# An antibody Fv against the antirestriction protein ArdR

A tryptophan marked the site on the bacterial antirestriction protein ArdR, where a helix rich in lysine and arginine met a short strand. All structures and binding effects described here came from model predictions, and experiments might show something different.

Target sequence: MDKIIKLNKLIKIAERWRKVNKEYEAGVVLIWGSKAYGWKDQLRDPHQERPGAIAVDAAGQVFEAQGGDDYNGAKCWIRMKDSGVVN

Starting Fv: VH: QVQLVQSGAEVKKPGASVKVSCKASGYTFTKYDMHWVRQAPGQRLEWMGDINPKKRYTGYNQKFKGRVTITRDTSASTAYMELSSLRSEDTAVYYCARDYYGVGGSWGQGTLVTVSS VL: DIVMTQSPLSLPVTPGEPASISCRSRQSLVLFGGVNYLAWYLQKPGQSPQLLIYKGTSRFSGVPDRFSGSGSGTDFTLKISRVEAEDVGVYYCFQFLEEPDTFGGGTKLEIK

Co-folded model of the target and the binder:
Amino acid sequence: MDKIIKLNKLIKIAERWRKVNKEYEAGVVLIWGSKAYGWKDQLRDPHQERPGAIAVDAAGQVFEAQGGDDYNGAKCWIRMKDSGVVN
Amino acid sequence: QVQLVQSGAEVKKPGASVKVSCKASGYTFTKYDMHWVRQAPGQRLEWMGDINPKKRYTGYNQKFKGRVTITRDTSASTAYMELSSLRSEDTAVYYCARDYYGVGGSWGQGTLVTVSS
Amino acid sequence: DIVMTQSPLSLPVTPGEPASISCRSRQSLVLFGGVNYLAWYLQKPGQSPQLLIYKGTSRFSGVPDRFSGSGSGTDFTLKISRVEAEDVGVYYCFQFLEEPDTFGGGTKLEIK
Repeated sequence: MDKIIKLNKLIKIAERWRKVNKEYEAGVVLIWGSKAYGWKDQLRDPHQERPGAIAVDAAGQVFEAQGGDDYNGAKCWIRMKDSGVVN
Repeated sequence: QVQLVQSGAEVKKPGASVKVSCKASGYTFTKYDMHWVRQAPGQRLEWMGDINPKKRYTGYNQKFKGRVTITRDTSASTAYMELSSLRSEDTAVYYCARDYYGVGGSWGQGTLVTVSS
Repeated sequence: DIVMTQSPLSLPVTPGEPASISCRSRQSLVLFGGVNYLAWYLQKPGQSPQLLIYKGTSRFSGVPDRFSGSGSGTDFTLKISRVEAEDVGVYYCFQFLEEPDTFGGGTKLEIK
């Protein structure tokens, strides 16, 4: 339940950003600490992001930057699976 | 031309529920979110929540959590707001508004809901 | 919730003269890229609200250019360069940075 609530909150944060910034129809919205902080044209370059950073694509798929450290950045993007709350 | 036509005024008793409809025309219904906003007599506007009609994602003002349900019927191009467990302080005009860059751009005519014993 | 404070509460204006309405948020309404998550509405007597300004400074379709929005971060101003009789009503600022979206308390503009 806690993970499902977190995923929905992240998707909602990204959607609210995209409604305001309609010129950014693709790519991923970057989220840290429940705030959108950036946008990339595609899911790439995990080393540019801190471990624990979130990316949400236009389809509502959620990814987390994992591995590495705050100095070197993350090593990969891992998809966070939706457990059936997407409505 | 974007048009939002809401259902008619309602009179309810405390404890009842009300479901206000908002029929959209003049645009692709699933392309734009719908906001719900209310205004009690003499009070400021108050955002209640919104819905993404394509994906069904909703957001709610926590003040109303547990009492407000926002839904839609895409085949009818209609959004709905249901408020349960009505109280006298829920007497207000209820508006739907189509999203425009994160805010309500085009507004329905409003639906007066009166809650009295 | 982000608290929005408007001033003045009531604004009597002589037709043809300028008017200025202030809105202050308890926290910054700017995200990356410099976009201000602030809008202005007018609610004329007996009518639904109508959007005037979004993103802090952008005029909505059909809004006369005598209406302008300015400010950034926490302090925002709506200006009407020459008030007309049809401008009478209550003006609301509105933040949409974070849920729940919130309105200011309103500023009633009156002719006199």

Numbering is sequential along each chain, and binder residues are labelled heavy or light. At the start, light Phe32 rested against target Trp17 and the strand from Ala36 to Gly38. Heavy Asp33 and Asp50 and light Glu99 and Asp101 faced the target's basic patch of Lys12, Arg16 and Lys19, while light Tyr37, light Phe96 and heavy Tyr101 gathered around target Val20. Each design was made from, and compared with, the best one so far, called the working design.

## Light CDR1 and the surface around target Trp17

Design 1 combined heavy Asp99Trp/light Phe32Leu and was far inferior by the score. It could not be placed reliably on the target, so its contacts were unknown. Heavy Asp99 had sat at the fringe of target Lys19 and Lys22, and light Phe32 had covered target Trp17 and the strand. Either a bulky ring in place of an acid or the loss of a flat aromatic face could have been responsible.

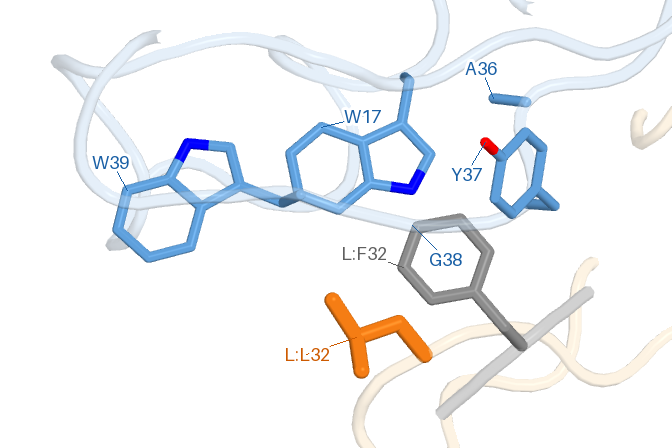
Light Phe32Leu is shown with the old side chain in gray, the new one in orange, and target Trp17 and Ala36 to Trp39 in blue. Here and below, any dashes link polar atoms that lie close in one sampled model; some don't hold up in repeat predictions, and the text doesn't count them.

Design 2, light Gly33Pro, brought a large predicted gain and became the working design. The glycine had made no lasting contact, whereas the proline lay against target Tyr24. Light Leu31 now reached target Lys35, and light Phe32 gained a backbone hydrogen bond to target Trp17 while giving up target Ala36. Proline packs well on aromatic rings and restricts the backbone, so it probably both added surface and steadied the loop.

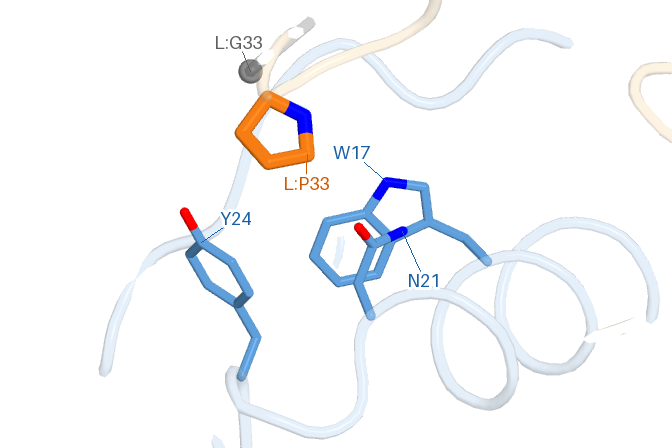
Light Gly33Pro is shown with target Trp17, Asn21 and Tyr24.

## The basic face of the helix

With heavy Asp33Asn/Asp50His in design 3, computed binding went down sharply. Heavy Asp33 had formed a salt bridge with target Lys19, and heavy Asp50 had paired with target Lys12, Arg16 and Lys19. No dependable pose emerged after the swaps. Both replacements can form hydrogen bonds, which suggested that the patch needed negative charge, although the two positions were not separated.

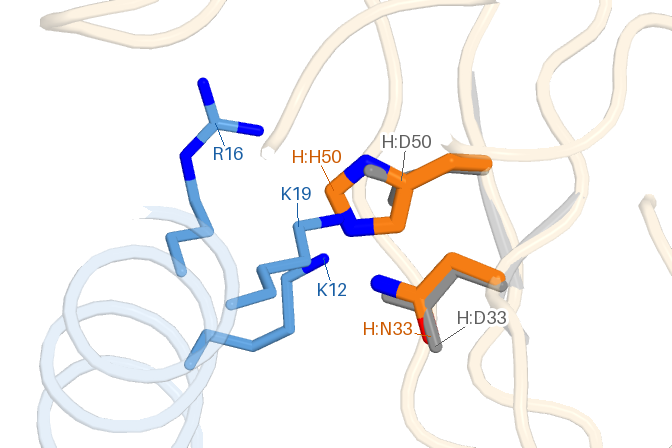
Heavy Asp33Asn/Asp50His is laid onto the earlier design's pose beside target Lys12, Arg16 and Lys19.

Design 4 carried light Phe96Ile/Asp101Ser and gave a predicted loss. Light Phe96 had packed against target Val20 and made a backbone hydrogen bond to target Arg16, but isoleucine only grazed them. At light 101, serine reduced a salt bridge with target Arg16 to a hydrogen bond. Heavy Asp50 also lost that arginine, while heavy Tyr101 gained contact with target Val20. A looser fit along the helix was a plausible cause.

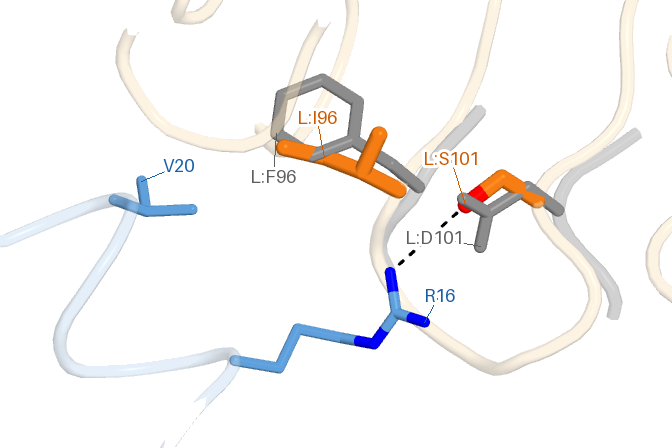
Light Phe96Ile/Asp101Ser appears with target Arg16 and Val20.

## The strand and the end of the helix

Heavy Tyr101Glu/light Phe32Val, design 5, was predicted to be very damaging. The glutamate lay against target Lys22, as the tyrosine had. The valine kept the backbone hydrogen bond to target Trp17 and the packing on target Tyr37 and Gly38, but no longer covered target Trp17 or Tyr24. It seemed too short to span this aromatic surface, though the heavy swap may have shared the blame.

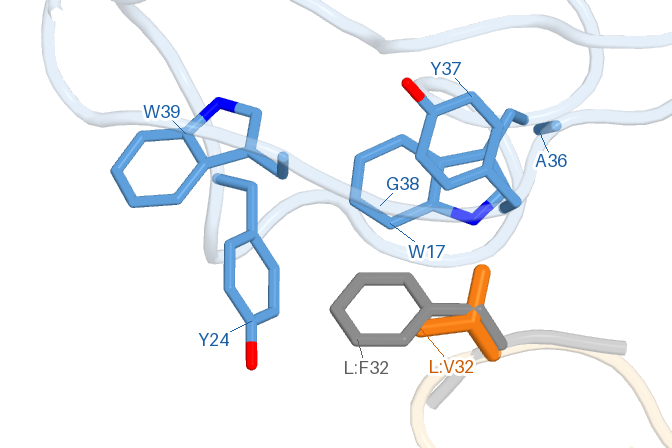
Light Phe32Val is drawn with target Trp17, Tyr24 and Ala36 to Trp39.

Design 6, heavy Asp33Phe/light Tyr37Phe, produced a large predicted loss, and its placement was uncertain. One swap removed the acid that had paired with target Lys19. The other took the hydroxyl from a tyrosine that had rested on target Val20 and hydrogen-bonded to target Asn21. Either could have left a polar target group without a partner.

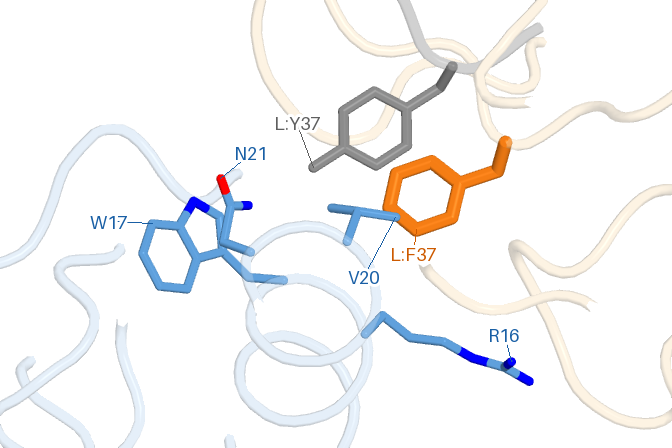
Light Tyr37Phe is shown near target Arg16, Trp17, Val20 and Asn21.

Design 7 joined heavy Asp33Phe/light Val35Gly and was much inferior by the score, again without a trustworthy pose. Light Val35 had only brushed target Val20 and Asn21, although a glycine there could have loosened the loop. The swap shared with design 6 cast suspicion on the loss of the salt bridge to target Lys19, without proving it.

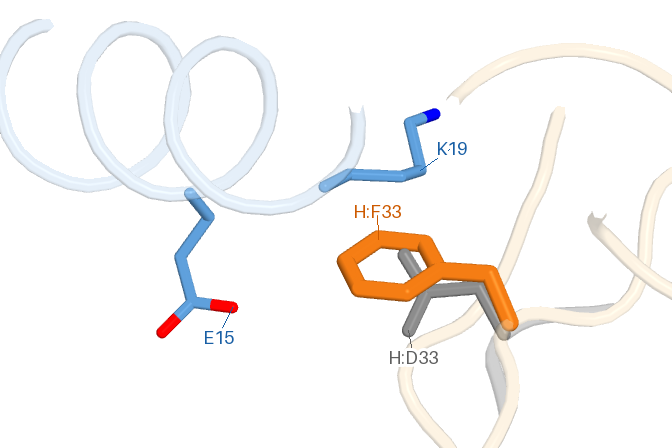
Heavy Asp33Phe appears beside target Glu15 and Lys19.

## Heavy CDR2 and light CDR3 along the helix

In design 8, heavy Tyr57Ile/light Asp101Gln was predicted to be tolerated, with computed binding about level, and was not carried forward. Heavy Tyr57 had lain over target Ile11 and Glu15, while the isoleucine met target Lys12. The glutamine gave up the salt bridge to target Arg16. Heavy Asp50 also lost its bridges to target Arg16 and Lys19, and heavy Lys55 its hydrogen bond to the backbone of target Ala58. The only gain elsewhere was heavy Tyr101 on target Val20, so the contacts did not explain the even result.

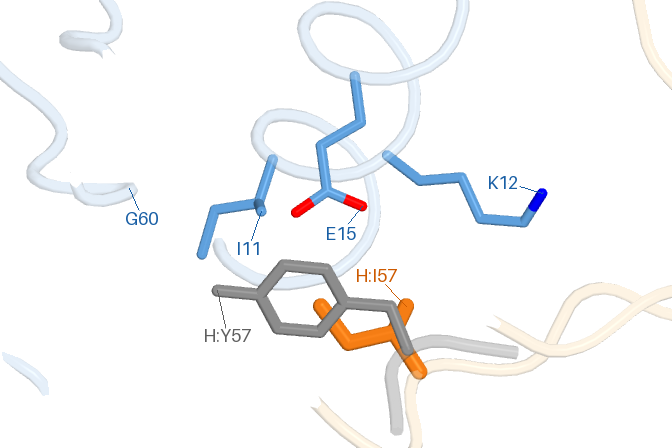
Heavy Tyr57Ile is shown with target Ile11, Lys12, Glu15 and Gly60.

## The target's aromatic patch

Design 9 made the single swap light Phe32Leu, and computed binding went far down. The phenylalanine had touched target Trp17, Tyr24, Tyr37 and Gly38. Leucine held only target Tyr37 and lost the backbone hydrogen bond to target Trp17. Light Pro33 also came off target Tyr24, and heavy Asp50 lost its bridge to target Arg16. This swap isolated the position, and it suggested that a hydrophobic side chain was no substitute for the broad, flat ring.

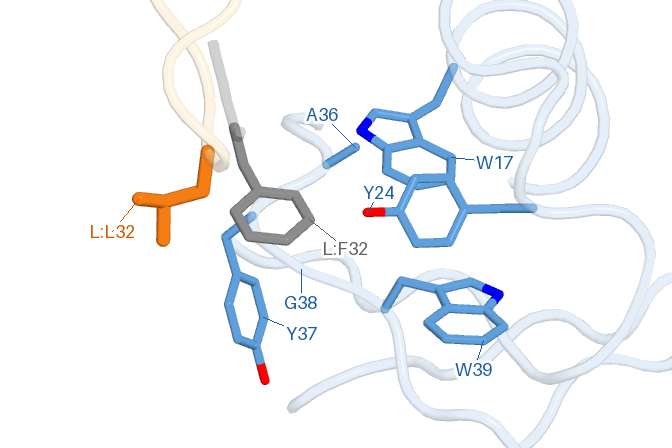
Light Phe32Leu is drawn among target Trp17, Tyr24, Tyr37 and Gly38.

Light Phe32Ser/Phe96Ser made design 10 inferior by the score. Light Ser32 kept the backbone hydrogen bond to target Trp17, still touched target Tyr37 and added a hydrogen bond to that residue's backbone. Light Ser96 left target Val20 and scarcely reached target Arg16, and light Leu31 lost target Lys35. The loss was milder than with leucine alone, perhaps because hydrogen bonding to the strand partly repaid the missing ring.

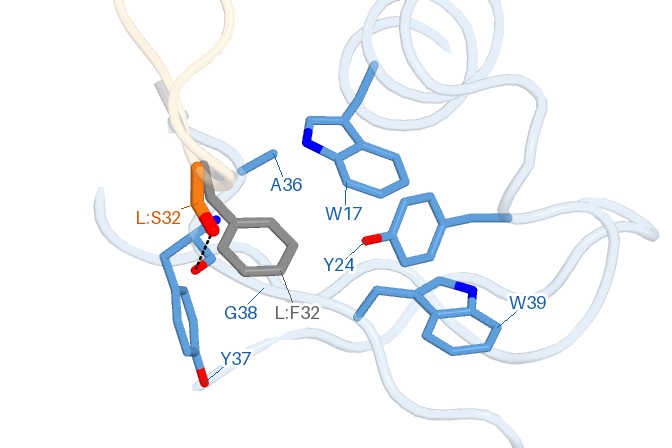
Light Phe32Ser appears with target Trp17, Tyr24 and Ala36 to Trp39.

Design 11, light Phe32Tyr/Tyr37Phe, was predicted to be severely damaging and yielded no reliable complex. In effect, a hydroxyl had moved from one ring to another. It may have crowded the surface around target Trp17, or the hydrogen bond to target Asn21 may have been missed. Light Tyr37Phe had also been part of design 6, so the tyrosine at light 32 could not be blamed alone.

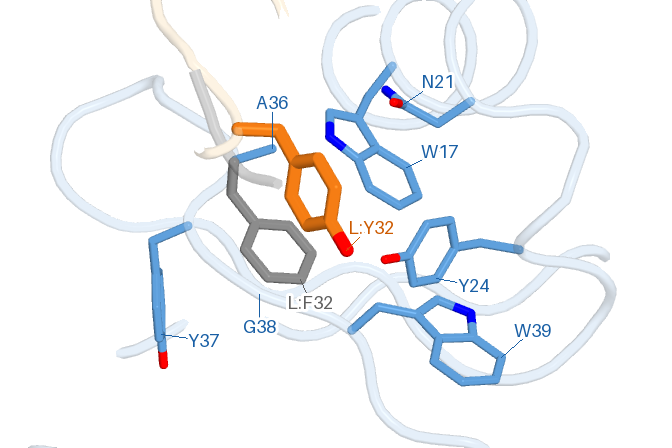
Light Phe32Tyr is laid onto the earlier design's pose with target Trp17, Asn21, Tyr24 and Ala36 to Trp39.

## Heavy CDR3 beside target Lys22

For design 12, heavy Tyr101Glu/Gly102Phe, the result was a large predicted loss. The glutamate turned packing on target Lys22 into a salt bridge. The phenylalanine found no stable contact, where the glycine had skimmed target Lys19 and Val20. Light Val35 gained target Val20, but heavy Asp50 lost target Lys19 and heavy Lys55 lost target Ala58. The added bulk may have disturbed the fit, and the new charge pair did not rescue it.

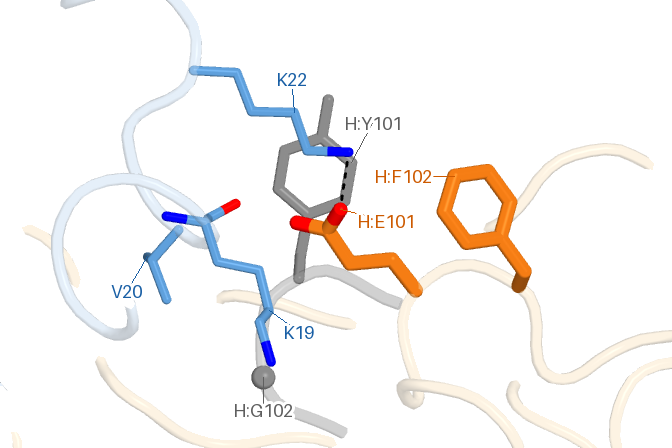
Heavy Tyr101Glu/Gly102Phe is shown with target Lys19, Val20 and Lys22, with the old binder laid onto the new pose.

## The light loops across strand and helix

Computed binding fell steeply with light Leu31Pro, design 13. The leucine's contact with target Lys35 vanished, and the proline made no steady one of its own. Light Phe32 lost its backbone hydrogen bond to target Trp17 and its packing on target Gly38, and light Pro33 left target Tyr24. The backbone restraint that suited light 33 probably distorted the same loop at light 31.

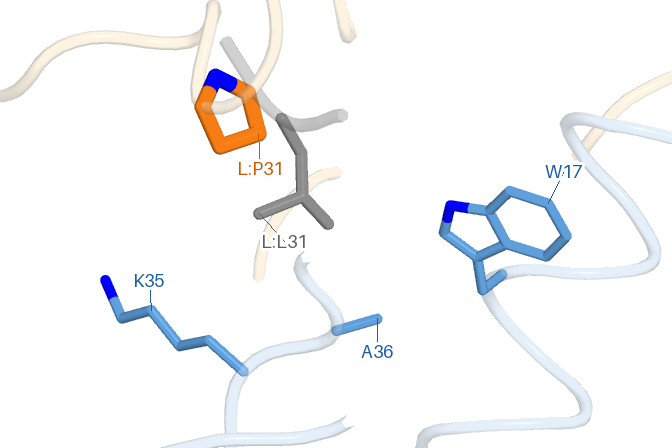
Light Leu31Pro is drawn with target Trp17, Lys35 and Ala36.

Design 14 introduced light Phe32Ile/Phe96Leu and was far inferior by the score. Light Leu96 preserved the backbone hydrogen bond to target Arg16 and the packing on target Val20, but light Ile32 made only glancing contact with target Trp17 and Tyr37. Light Pro33 lost target Tyr24, heavy Asp50 its bridge to target Arg16, and heavy Asp99 its packing on target Lys19. Together with design 9, this made light 32 the likelier source of the loss.

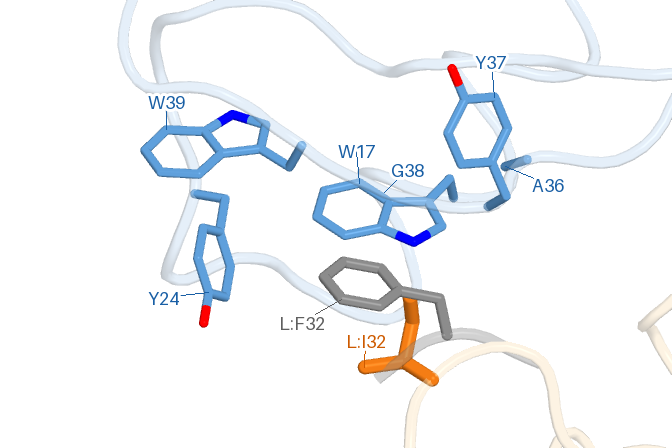
Light Phe32Ile is shown beside target Trp17, Tyr24 and Ala36 to Trp39.

## The heavy loops around target Lys19

Heavy Gly59Ser/Gly102Thr, design 15, was predicted to be strongly damaging. The serine gained a hydrogen bond to target Lys12, which the glycine had hardly reached, and the threonine only grazed target Lys19. Heavy Tyr101 settled against target Lys19 as heavy Asp50 lost it, while heavy Lys55 lost target Ala58 and heavy Tyr57 lost target Glu15. As in design 12, a side chain at heavy 102 may have been hard to accommodate, though neither design isolated it.

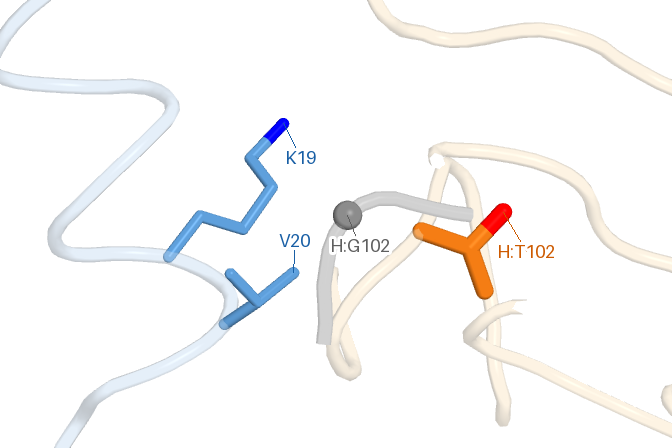
Heavy Gly102Thr appears with target Lys19 and Val20.

Design 16 paired heavy Asp33Tyr/Tyr101Lys, for a large predicted loss and no convincing pose. The swaps removed an acid from target Lys19 and put a positive charge where a ring had rested on target Lys22. Both changes would be expected to suit this basic surface poorly.

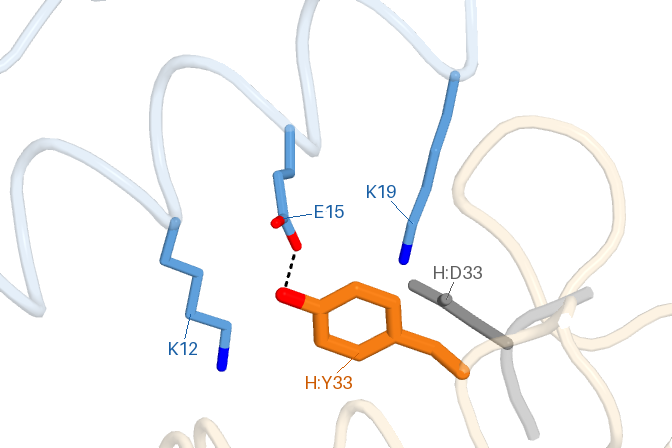
Heavy Asp33Tyr is drawn near target Lys12, Glu15 and Lys19.

## The strand at target Lys35

With light Leu31Ile/Leu97Tyr, design 17 was superior by the score and became the working design. Light Ile31 packed against target Ala36, where the leucine had touched target Lys35. That lysine was taken up by light Tyr97, at a position that had made no steady contact, and by a new salt bridge from light Glu98. Heavy Tyr101 also gained target Val20. Wider coverage of the strand probably explained the gain, which belonged to the two swaps together.

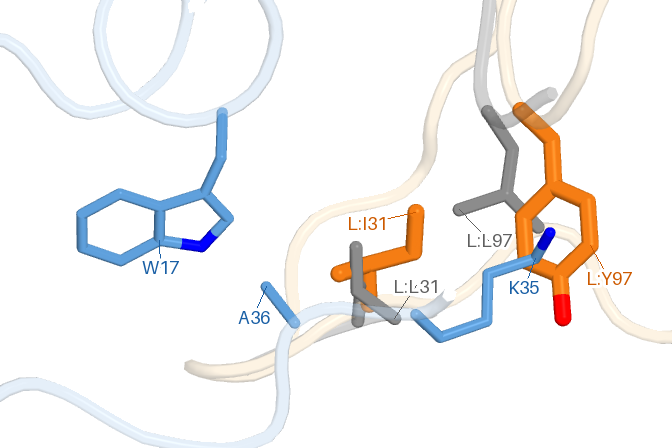
Light Leu31Ile/Leu97Tyr is shown with target Trp17, Lys35 and Ala36.

## The helix from target Lys12 to Arg16

Design 18 added heavy Gly59Trp/Gly104Met, and computed binding went up, so both swaps were kept. Where the glycine had merely skirted target Lys12, the tryptophan lay across target Lys12, Glu15 and Arg16, whose side chains offer hydrocarbon surface beneath their charges. Heavy Thr58 gained a backbone hydrogen bond to target Lys12, and light Phe32 gained packing on target Tyr24 and Trp39. In exchange, heavy Asp50 lost its bridge to target Lys12, heavy Asp33 its packing on target Lys19, and heavy Lys55 its bond to target Ala58. Heavy 104 made no steady contact before or after, so the tryptophan was the likelier contributor, though an indirect effect of methionine remained possible.

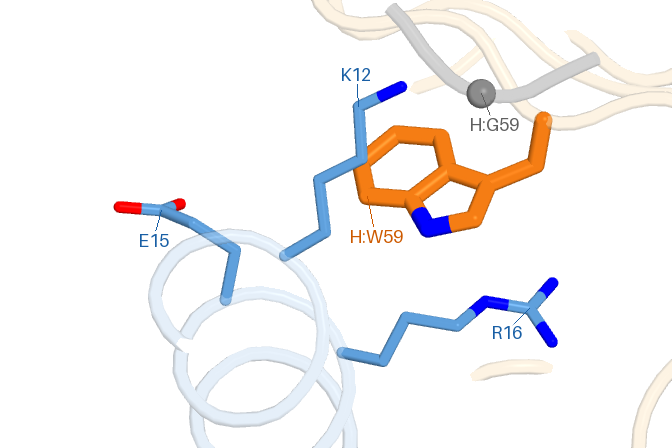
Heavy Gly59Trp appears with target Lys12, Glu15 and Arg16.

## The whole interface

Design 18 was the best overall, far superior to the start by the score and with a confidently predicted interface. It carried heavy Gly59Trp/Gly104Met and light Leu31Ile/Gly33Pro/Leu97Tyr.

Final Fv: VH: QVQLVQSGAEVKKPGASVKVSCKASGYTFTKYDMHWVRQAPGQRLEWMGDINPKKRYTWYNQKFKGRVTITRDTSASTAYMELSSLRSEDTAVYYCARDYYGVMGSWGQGTLVTVSS VL: DIVMTQSPLSLPVTPGEPASISCRSRQSLVIFPGVNYLAWYLQKPGQSPQLLIYKGTSRFSGVPDRFSGSGSGTDFTLKISRVEAEDVGVYYCFQFYEEPDTFGGGTKLEIK

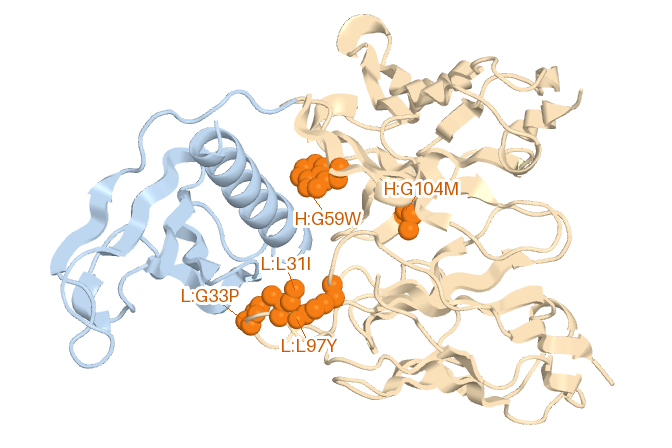
The whole final complex is shown with the target in pale blue, the binder in pale orange and the side chains that differ from the start as orange spheres.

## What the site wanted from a binder

At the target's aromatic patch, the predictions favored phenylalanine at light 32 across target Trp17 and the strand, and proline at light 33 against target Tyr24. Single swaps supported both choices. Paired swaps favored isoleucine at light 31 with tyrosine at light 97 over target Ala36 and Lys35, and tryptophan at heavy 59 along the helix, accompanied by methionine at heavy 104.

On the basic helix, the favored design set heavy Asp33, Asp50 and Asp99 against target Lys19, and heavy Asp50 with light Glu99 and Asp101 against target Arg16. It kept light Tyr37 and Phe96 on target Val20, with the tyrosine also bonding to target Asn21, and heavy Tyr101 on target Lys22. Heavy 57 and light 101 showed some latitude when changed together.

The predictions argued most directly against leucine at light 32 and proline at light 31. On the weaker evidence of paired swaps, they also disfavored the other replacements tried at light 32, removing the acids around target Lys19, dropping the hydroxyl of light Tyr37, placing a charge at heavy 101, and replacing the glycine at heavy 102.